# Redesigning a nanobody against a sunflower FBD domain-containing protein

The starting design was a 126-residue nanobody modelled with its CDR2 and CDR3 loops against an FBD domain-containing protein from Helianthus annuus. All structures and binding outcomes here came from prediction, not measurement.

Target sequence: MMIVRIWFTQAFNRIHDFNMPVFPNLIDFYIGLDVFRGWSMLPTFFNKMPNLEHITFLDGFLRFPHAQHTFTMRWNPPVEVPPCLRFKMKKIIIVNRETITPKELKLIRYLLKHANHLEILTMNAHKIDPKRREQVLKFYRASKSCQIEFV

Starting nanobody: QVQLVESGGGLVQAGGSLRLSCAASGRTSSISTMGWFRQAQGKEREFVATIILSLKMTYYTNSVKGRFTISRDDATNTVYLQMNSLKPEDTAIYYCAAIASSDNFLSTDEEMYDYWGQGTQVTVSS

Modelled complex:
């Protein structure tokens, strides 16, 4: 089993500014620090990880507790659904230290719609807005067996 | 417990090339990421380029993209910055820096870098 853990501490909002090799044997990927900063880069990561089965979205790594990470990000879904999402993705974990944002809802909706083999999506939310929880539970799920957990 | 030593700086005419080297020694097995920062006289130190060693995953500041290439020697913890098409505004002290972590960090924030070299002067004349 191959596991790669990558943390980002800066906004990466341009896909061509980033150079990454293909990881055909990567099964489990942890992407940390700033899901909102890296959302525009997610299709690139998925396309470089064609056999990815598990992804964990981690909250930021705070080595400097006074740092602020206030960003405005646009997320545009890719023209083509990444192969790992269509054919391989089984488990998604979203570690969230705050309430679910509207931008995070767009990502969750996209993942549930296109991950045809997803078995479980887990959200680690400490403060769950009942309205947001209800919204996620009502999203269309491409995978018939997909379970959604709030922990 | 990690020492970084830069080399390869000097004087070059605009349009020329230089290759900077950064050799890491000491407890280098804990280094996940190496990068280059630069400080022009009278300015704040700024990010130039970084590489995650095990993944060879790179990122560049916009002003050097296409002109500078960061790379590593597979056999050592030596990182290079190939600097082509140099401009007078590239004149600065160039610092090598490293992140010590069991995780892979891609960062342009100097605060994330645990170890720093002494710097090497690059001067680009017009």
């Amino acid at each position: 089993m191959m596991i790669v853990r990558i943390w980002f501490t800066q906004a990466f909002n341009r896909i061509h500014d980033f150079n990454m090799p293909v990881f055909p044997n990567l099964i489990d990927f942890y992407i940390g620090l700033d899901v909102f900063r890296g959302w525009s880069m997610l299709p690139t990561f998925f396309n470089k990880m064609p056999n990815l089965e598990h992804i964990t979205f981690l909250d930021g790594f705070l080595r400097f507790p006074h740092a602020q990470h206030t960003f405005t990000m646009r997320w545009n879904p890719p023209v083509e659904v990444p192969p790992c999402l269509r054919f391989k993705m089984k488990k998604i974990i979203i570690v969230n230290r705050e309430t679910i944002t509207p931008k995070e809802l767009k990502l969750i909706r996209y993942l549930l719609k296109h991950a045809n083999h997803l078995e479980i999506l887990t959200m680690n939310a400490h403060k769950i807005d009942p309205k947001r929880r209800e919204q996620v539970l009502k999203f269309y799920r491409a995978s018939k067996s997909c379970q959604i957990e709030f922990v | 417990q990690v020492q970084l030593v830069e080399s390869g700086g000097g004087l070059v005419q605009a349009g020329g090339s230089l290759r900077l080297s950064c050799a890491a020694s000491g407890r280098t097995s804990s280094i996940s990421t190496m990068g280059w920062f630069r400080q022009a006289q009278g300015k704040e130190r700024e990010f130039v380029a970084t590489i995650i060693l095990s993944l060879k995953m790179t990122y560049y500041t916009n002003s050097v993209k296409g002109r500078f290439t960061i790379s590593r020697d597979d056999a050592t913890n030596t990182v290079y910055l190939q600097m082509n098409s140099l401009k007078p505004e590239d004149t600065a002290i160039y610092y090598c820096a490293a992140i010590a972590s069991s995780d892979n960090f891609l960062s342009t924030d100097e605060e994330m870098y645990d170890y720093w070299g002494q710097g090497t002067q690059v001067t680009v004349s017009s």

In CDR3, Asn104 and Leu106 formed backbone hydrogen bonds with the target strand carrying Arg5 and Trp7. In CDR2, Leu55, Met57 and Tyr59 covered hydrophobic target residues, including Val4, Ile6, Phe12 and Phe18. Numbering is sequential along each chain rather than following an antibody scheme. Every substitution was in the nanobody, and each round was compared with the baseline, the best design up to that point.

## Round 1: Ser54Leu + Asp103Asn

Ser54 in CDR2 had no steady partner, while Asp103 in CDR3 formed a salt bridge with target Arg5 and a hydrogen bond to Trp7. The pair was expected to enhance affinity and became the baseline.

Leu54 lay against target Met2 and Val4, whereas Asn103 only grazed Arg5. Added hydrophobic contact may have outweighed the lost salt bridge, though neither substitution was tested alone.

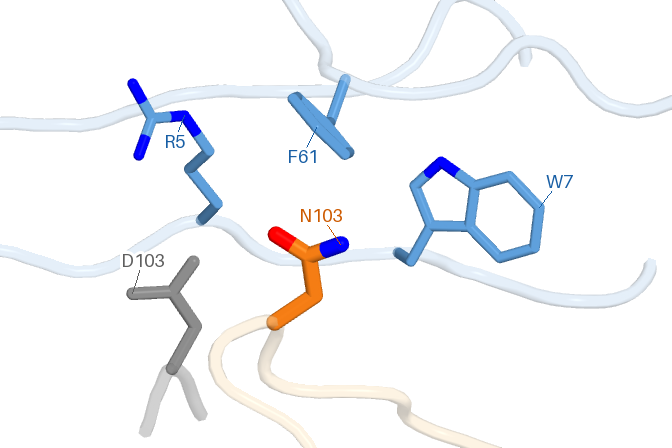
Asp103Asn, with the old side chain in gray, the new one in orange, and target Arg5, Trp7 and Phe61 in blue. Each close-up shows one of several predicted models, with close polar atoms joined by dashes; the description keeps to bonds found in a majority of the models.

## Round 2: Thr58Asn + Tyr59His + Ser107Gly

In CDR2, Thr58 shared a backbone hydrogen bond with target Asn19, and Tyr59 touched Phe12, Asp17 and Phe18. Ser107 in CDR3 hydrogen-bonded to target Thr9. These substitutions were expected to reduce affinity sharply and were dropped.

No reliable pose emerged. Histidine may have covered the phenylalanines less well, and glycine lacks serine's hydroxyl.

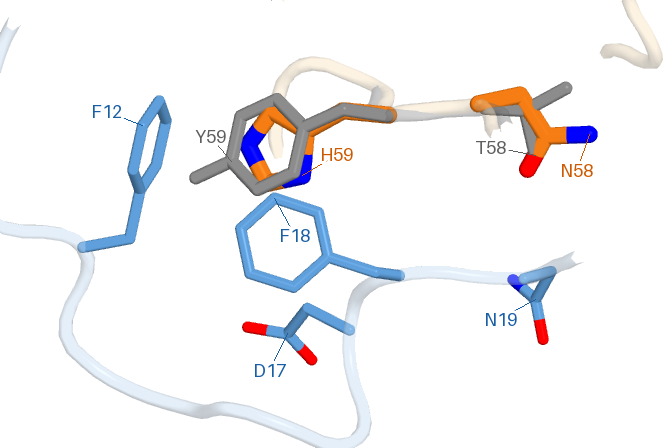
Tyr59His + Thr58Asn, overlaid on the baseline pose beside target Phe12, Asp17, Phe18 and Asn19.

## Round 3: Leu55Phe + Met57Asn + Tyr59Phe

Leu55 touched target Met2, Val4 and Ile6, and Met57 reached target Phe18, Met20 and Phe45. Tyr59 also rested on target Phe18. A large reduction in affinity was predicted, so the baseline stayed.

The variant could not be placed confidently. Putting polar asparagine against a hydrophobic patch was one plausible cause.

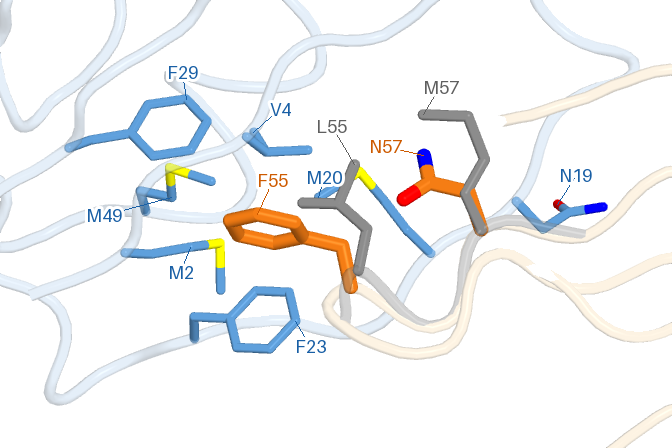
Leu55Phe + Met57Asn, overlaid on the baseline pose near target Met2, Val4, Met20 and Phe23.

## Round 4: Asn104Leu + Met112Asp

Besides pairing with the strand, Asn104 contacted target Val4 and Ile6 and made another hydrogen bond to the Arg5 backbone. Met112, also in CDR3, touched target Thr9. The variant was expected to reduce affinity and was set aside.

Its pose was uncertain. Leucine's side chain cannot hydrogen-bond, which may have mattered, as may the new negative charge.

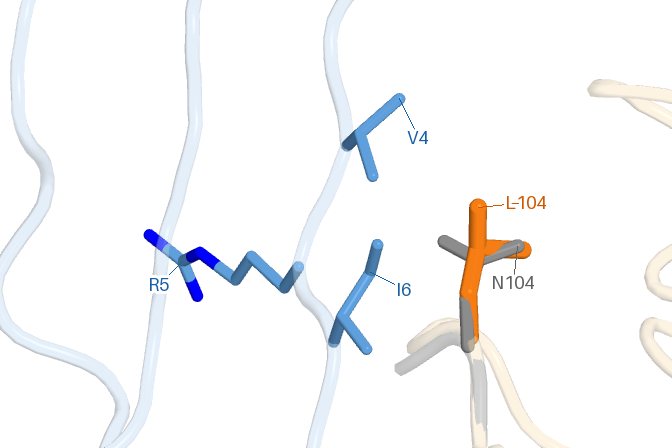
Asn104Leu beside target Val4, Arg5 and Ile6.

## Round 5: Leu55Ile + Asn104Trp

Leu55 and Asn104 both contacted target Val4 and Ile6, from different loops. Replacing them was expected to reduce affinity greatly, and neither change was kept.

No dependable pose resulted. Isoleucine branches closer to the backbone and tryptophan is much bulkier than asparagine, so either could have disturbed this shared patch.

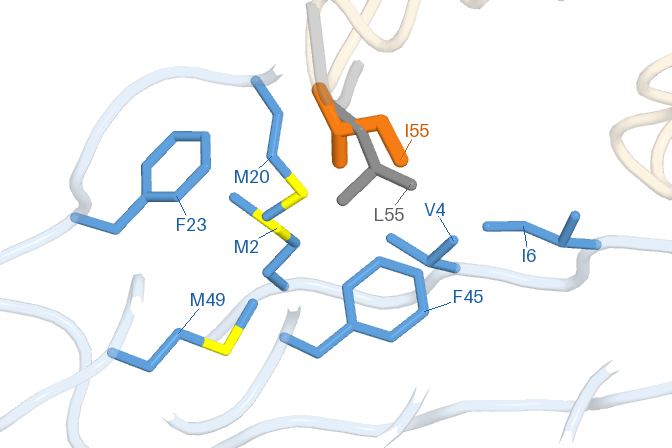
Leu55Ile among target Met2, Val4, Ile6 and Phe45.

## Round 6: Leu54Arg + Leu55Trp

Both leucines rested on target Met2 and Val4, with Leu55 also reaching Ile6. Predicted affinity fell, and the leucines were retained.

The nanobody shifted. Arg54 found no steady partner, Trp55 touched target Met2, Ile3, Val4 and Phe23, and Asn104 lost its backbone pairing with target Arg5. Accommodating the large ring may have pulled CDR3 out of alignment.

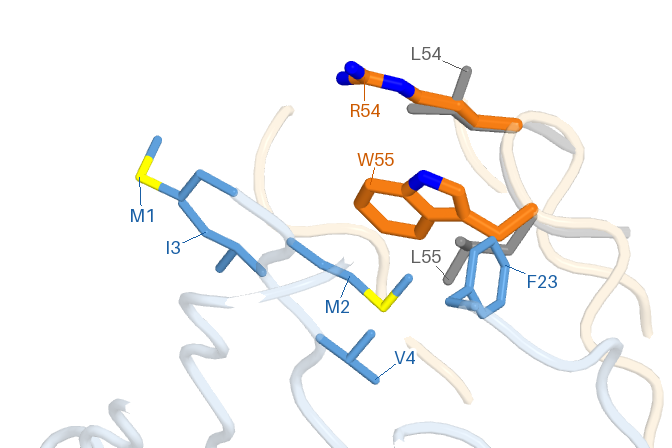
Leu55Trp + Leu54Arg near target Met2, Ile3, Val4 and Phe23, with the earlier nanobody overlaid on the new pose.

## Round 7: Leu54Trp + Thr58Ile + Leu106Ala

Leu54 contacted target Met2 and Val4, Thr58 paired with target Asn19, and Leu106 sat against target Phe8, Phe12 and Phe18. The combination was expected to reduce affinity severely and was discarded.

Without a trustworthy pose the cause remained open, although alanine probably left the phenylalanine cluster poorly covered.

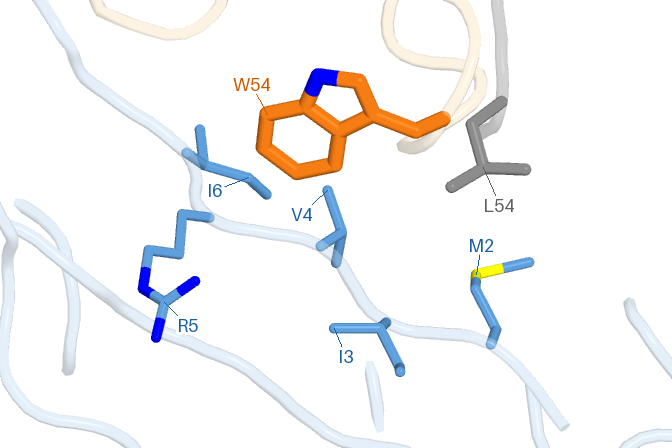
Leu54Trp, overlaid on the baseline pose along target Met2 to Ile6.

## Round 8: Leu106Val

Leu106 combined its phenylalanine contacts with backbone hydrogen bonds to target Trp7 and Thr9. Valine was expected to enhance affinity and was carried forward.

Val106 kept those contacts and added another hydrogen bond from its backbone to target Thr9. The nanobody's Phe105 also reached Thr9, while framework Asn62 hydrogen-bonded to target Arg14, although the like-charged Lys65 of the nanobody came near that arginine. Valine favors extended backbones, so it may have steadied the strand pairing while remaining hydrophobic.

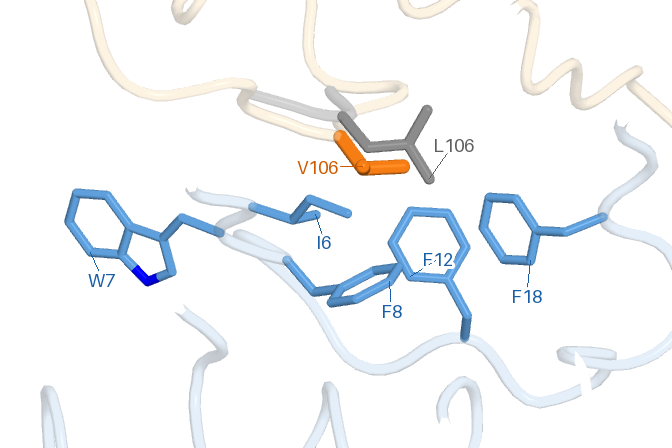
Leu106Val beside target Ile6, Trp7, Phe8, Phe12 and Phe18.

## Round 9: Ser102Glu

Ser102 in CDR3 made no lasting contact with the target. Glutamate was expected to leave affinity about the same and was not adopted.

Glu102 likewise found no partner, which probably explained the tolerance, even though contacts from Asn62 to target Arg14 and from Asn104 to target Ile6 disappeared.

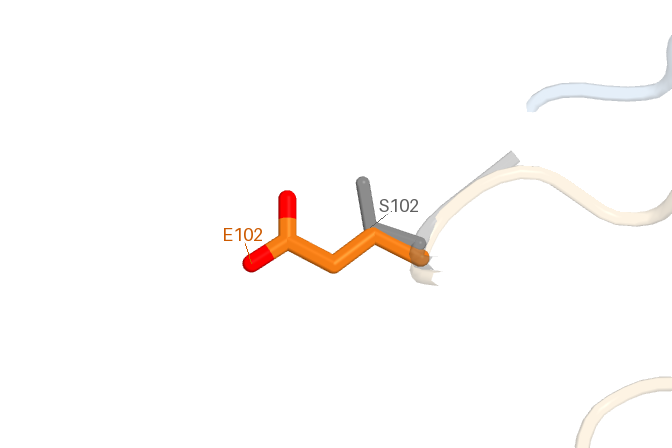
Ser102Glu, with no target residue close enough to draw.

## Round 10: Leu55Ile + Tyr59Pro

Leu55 now touched target Met2, Val4, Ile6 and Phe45. Tyr59 lay on target Phe12, Asp17 and Phe18 and hydrogen-bonded to Arg14. The prediction was for much lower affinity, leaving the baseline in place.

The binding mode was unresolved. Proline removed an aromatic ring and a backbone hydrogen-bond donor, possibly distorting CDR2, but isoleucine may also have contributed.

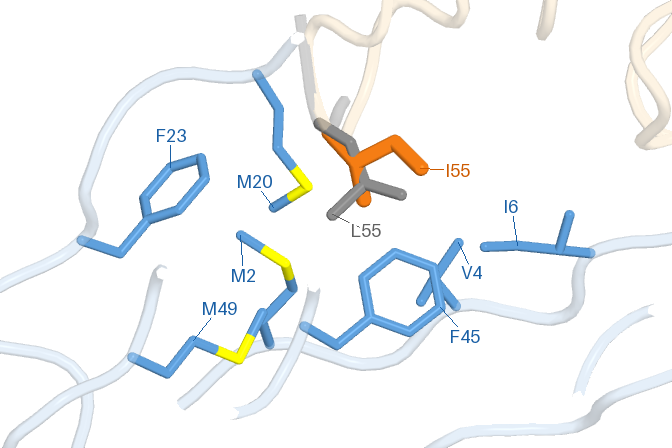
Leu55Ile, overlaid on the baseline pose near target Met2, Val4, Ile6 and Phe45.

## Round 11: Leu55Arg

Leu55, in its pocket of target Met2, Val4, Ile6 and Phe45, was next changed alone. Arginine was expected to reduce affinity strongly and was rejected.

No convincing pose was found. The likely difficulty was burying a long, charged side chain among nonpolar neighbors.

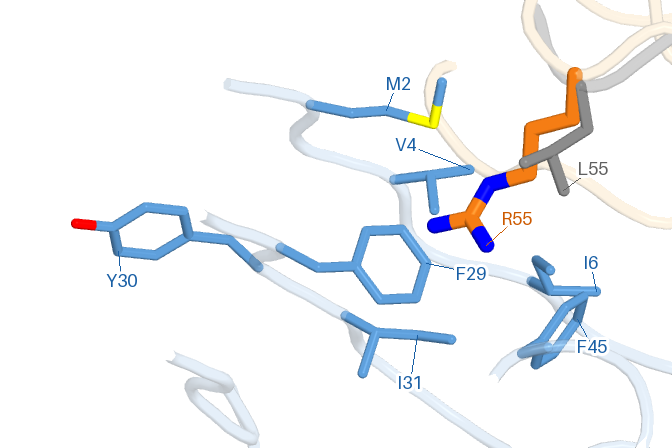
Leu55Arg, overlaid on the baseline pose near target Met2, Val4, Ile6 and Phe45.

## Round 12: Asn104Tyr + Ser107Asp

Asn104 lay along target Val4 to Trp7, and Ser107 hydrogen-bonded to target Thr9 and Gln10. Expected affinity dropped steeply, and the baseline held.

Tyr104 preserved the strand pairing but lacked the extra hydrogen bond to the target's Arg5 backbone. Asp107 kept both partners, yet Thr108 lost its hydrogen bonds to target Gln10, and Leu55 left target Ile6. These losses apparently outweighed some new packing elsewhere.

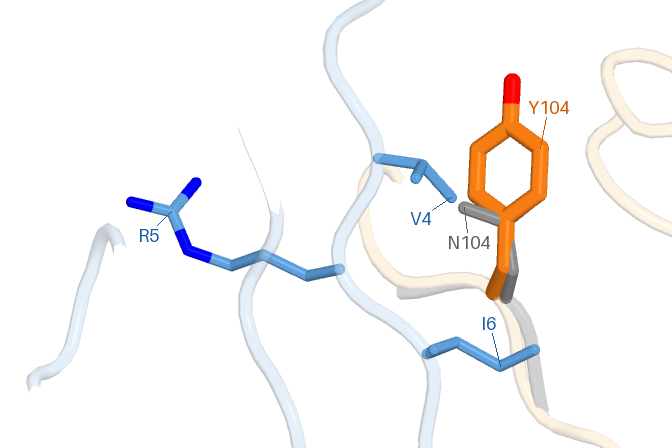
Asn104Tyr beside target Val4, Arg5 and Ile6.

## Round 13: Ala100Ser

Ala100 in CDR3 had no consistent target contact. Predicted affinity was essentially unchanged, so alanine stayed.

Ser100 made no steady contact either, suggesting that the added hydroxyl had nothing on the target to engage.

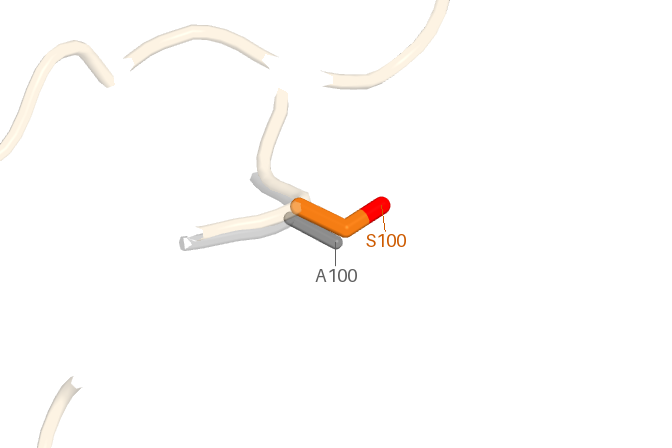
Ala100Ser, with no target residue within drawing distance.

## Round 14: Leu55Ile + Thr58Ser + Asn103Asp

Leu55 occupied its hydrophobic pocket, Thr58 paired with target Asn19, and Asn103 brushed target Arg5. Together the substitutions were expected to reduce affinity greatly, and none was kept.

The pose was too uncertain to interpret. All three variants containing Leu55Ile had fared far worse, which cast suspicion on its shape without isolating it.

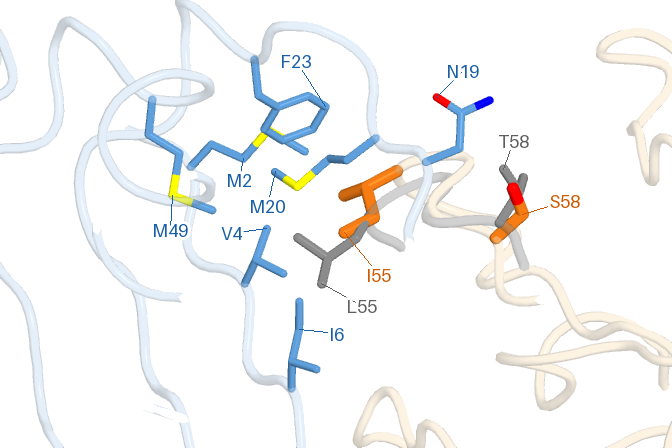
Leu55Ile + Thr58Ser near target Met2, Val4, Ile6 and Asn19.

## Round 15: Ser107Asp

Ser107 touched target Thr9 and hydrogen-bonded to it and to Gln10. Aspartate alone was expected to reduce affinity, so serine remained.

Asp107 held target Thr9 but not Gln10, and the nanobody's Thr108 lost its backbone bond to Gln10. A small neutral hydroxyl seemed to suit this loop better. The larger loss in round 12 implied that Asn104Tyr had carried an additional cost.

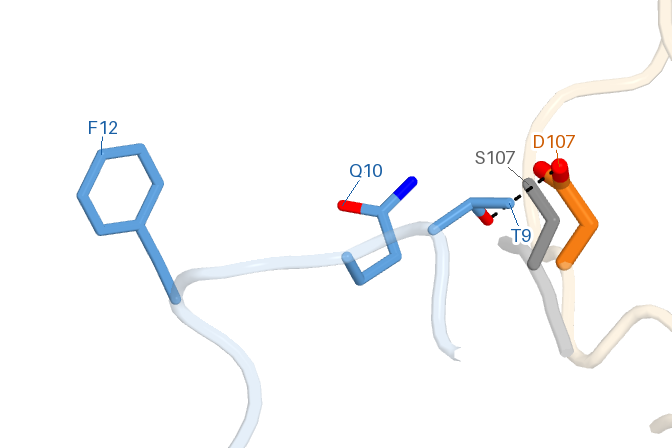
Ser107Asp beside target Thr9, Gln10 and Phe12.

## Round 16: Ala100Ser + Phe105Met + Met112Lys

Within CDR3, Ala100 had no steady partner, Phe105 lay on target Trp7 and Thr9, and Met112 touched target Thr9. This set was expected to enhance affinity and became the baseline.

All three positions kept their contact patterns, while the backbone of framework Tyr60 gained a hydrogen bond to target Arg14. These contacts did not clearly explain the gain. Since Ala100Ser alone had been neutral, one or both of the other substitutions probably contributed.

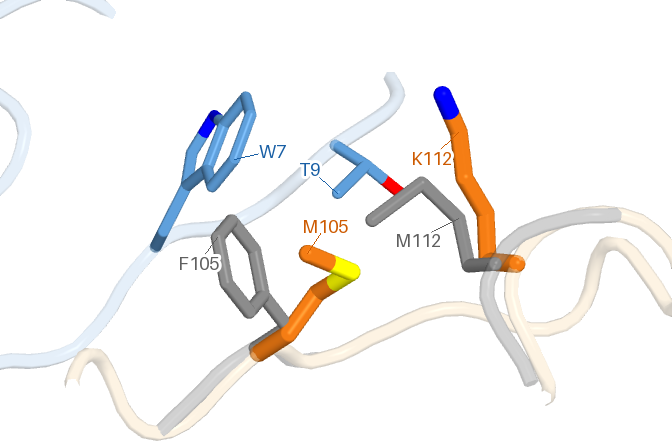
Phe105Met + Met112Lys beside target Trp7 and Thr9.

## The resulting design

Best sequence overall: QVQLVESGGGLVQAGGSLRLSCAASGRTSSISTMGWFRQAQGKEREFVATIILLLKMTYYTNSVKGRFTISRDDATNTVYLQMNSLKPEDTAIYYCAAISSSNNMVSTDEEKYDYWGQGTQVTVSS

This design carried Ser54Leu + Ala100Ser + Asp103Asn + Phe105Met + Leu106Val + Met112Lys. Its predicted affinity was far higher than that of the starting nanobody, and its interface was modelled with moderate confidence.

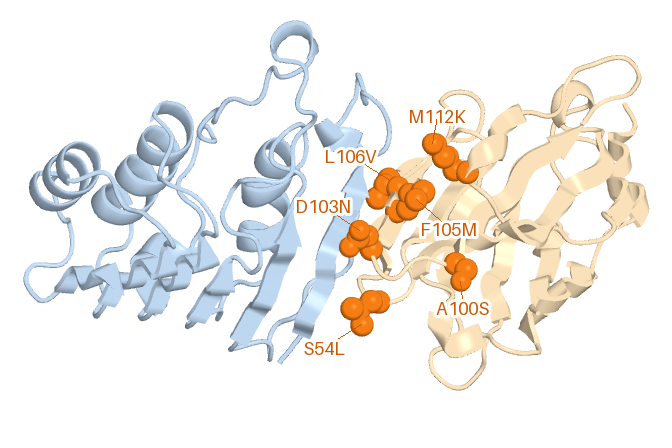
The final complex, with the target in pale blue, the nanobody in pale orange, and side chains that differ from the start as orange spheres.

## What this target wants from a binder

The predictions favored hydrophobic coverage from CDR2: Leu54 and Leu55 over the target's Met2, Val4 and Ile6 patch, with Met57 and Tyr59 around target Phe18. Every variant that replaced Leu55 lost ground, although only arginine was tested alone. The evidence for positions 54, 57 and 59 came entirely from combined substitutions.

In CDR3, they favored backbone pairing along target Arg5 to Thr9, supported by a hydrogen-bonding Asn104, a compact hydrophobic Val106 against the target's phenylalanines, and a neutral Ser107 beside target Thr9 and Gln10. Methionine at 105 and lysine at 112 were favored in combination, while single changes at 100 and 102 made little difference. The predictions argued against arginine at 55 and aspartate at 107 and, less directly, against reshaping Leu55 or placing bulky side chains at 104.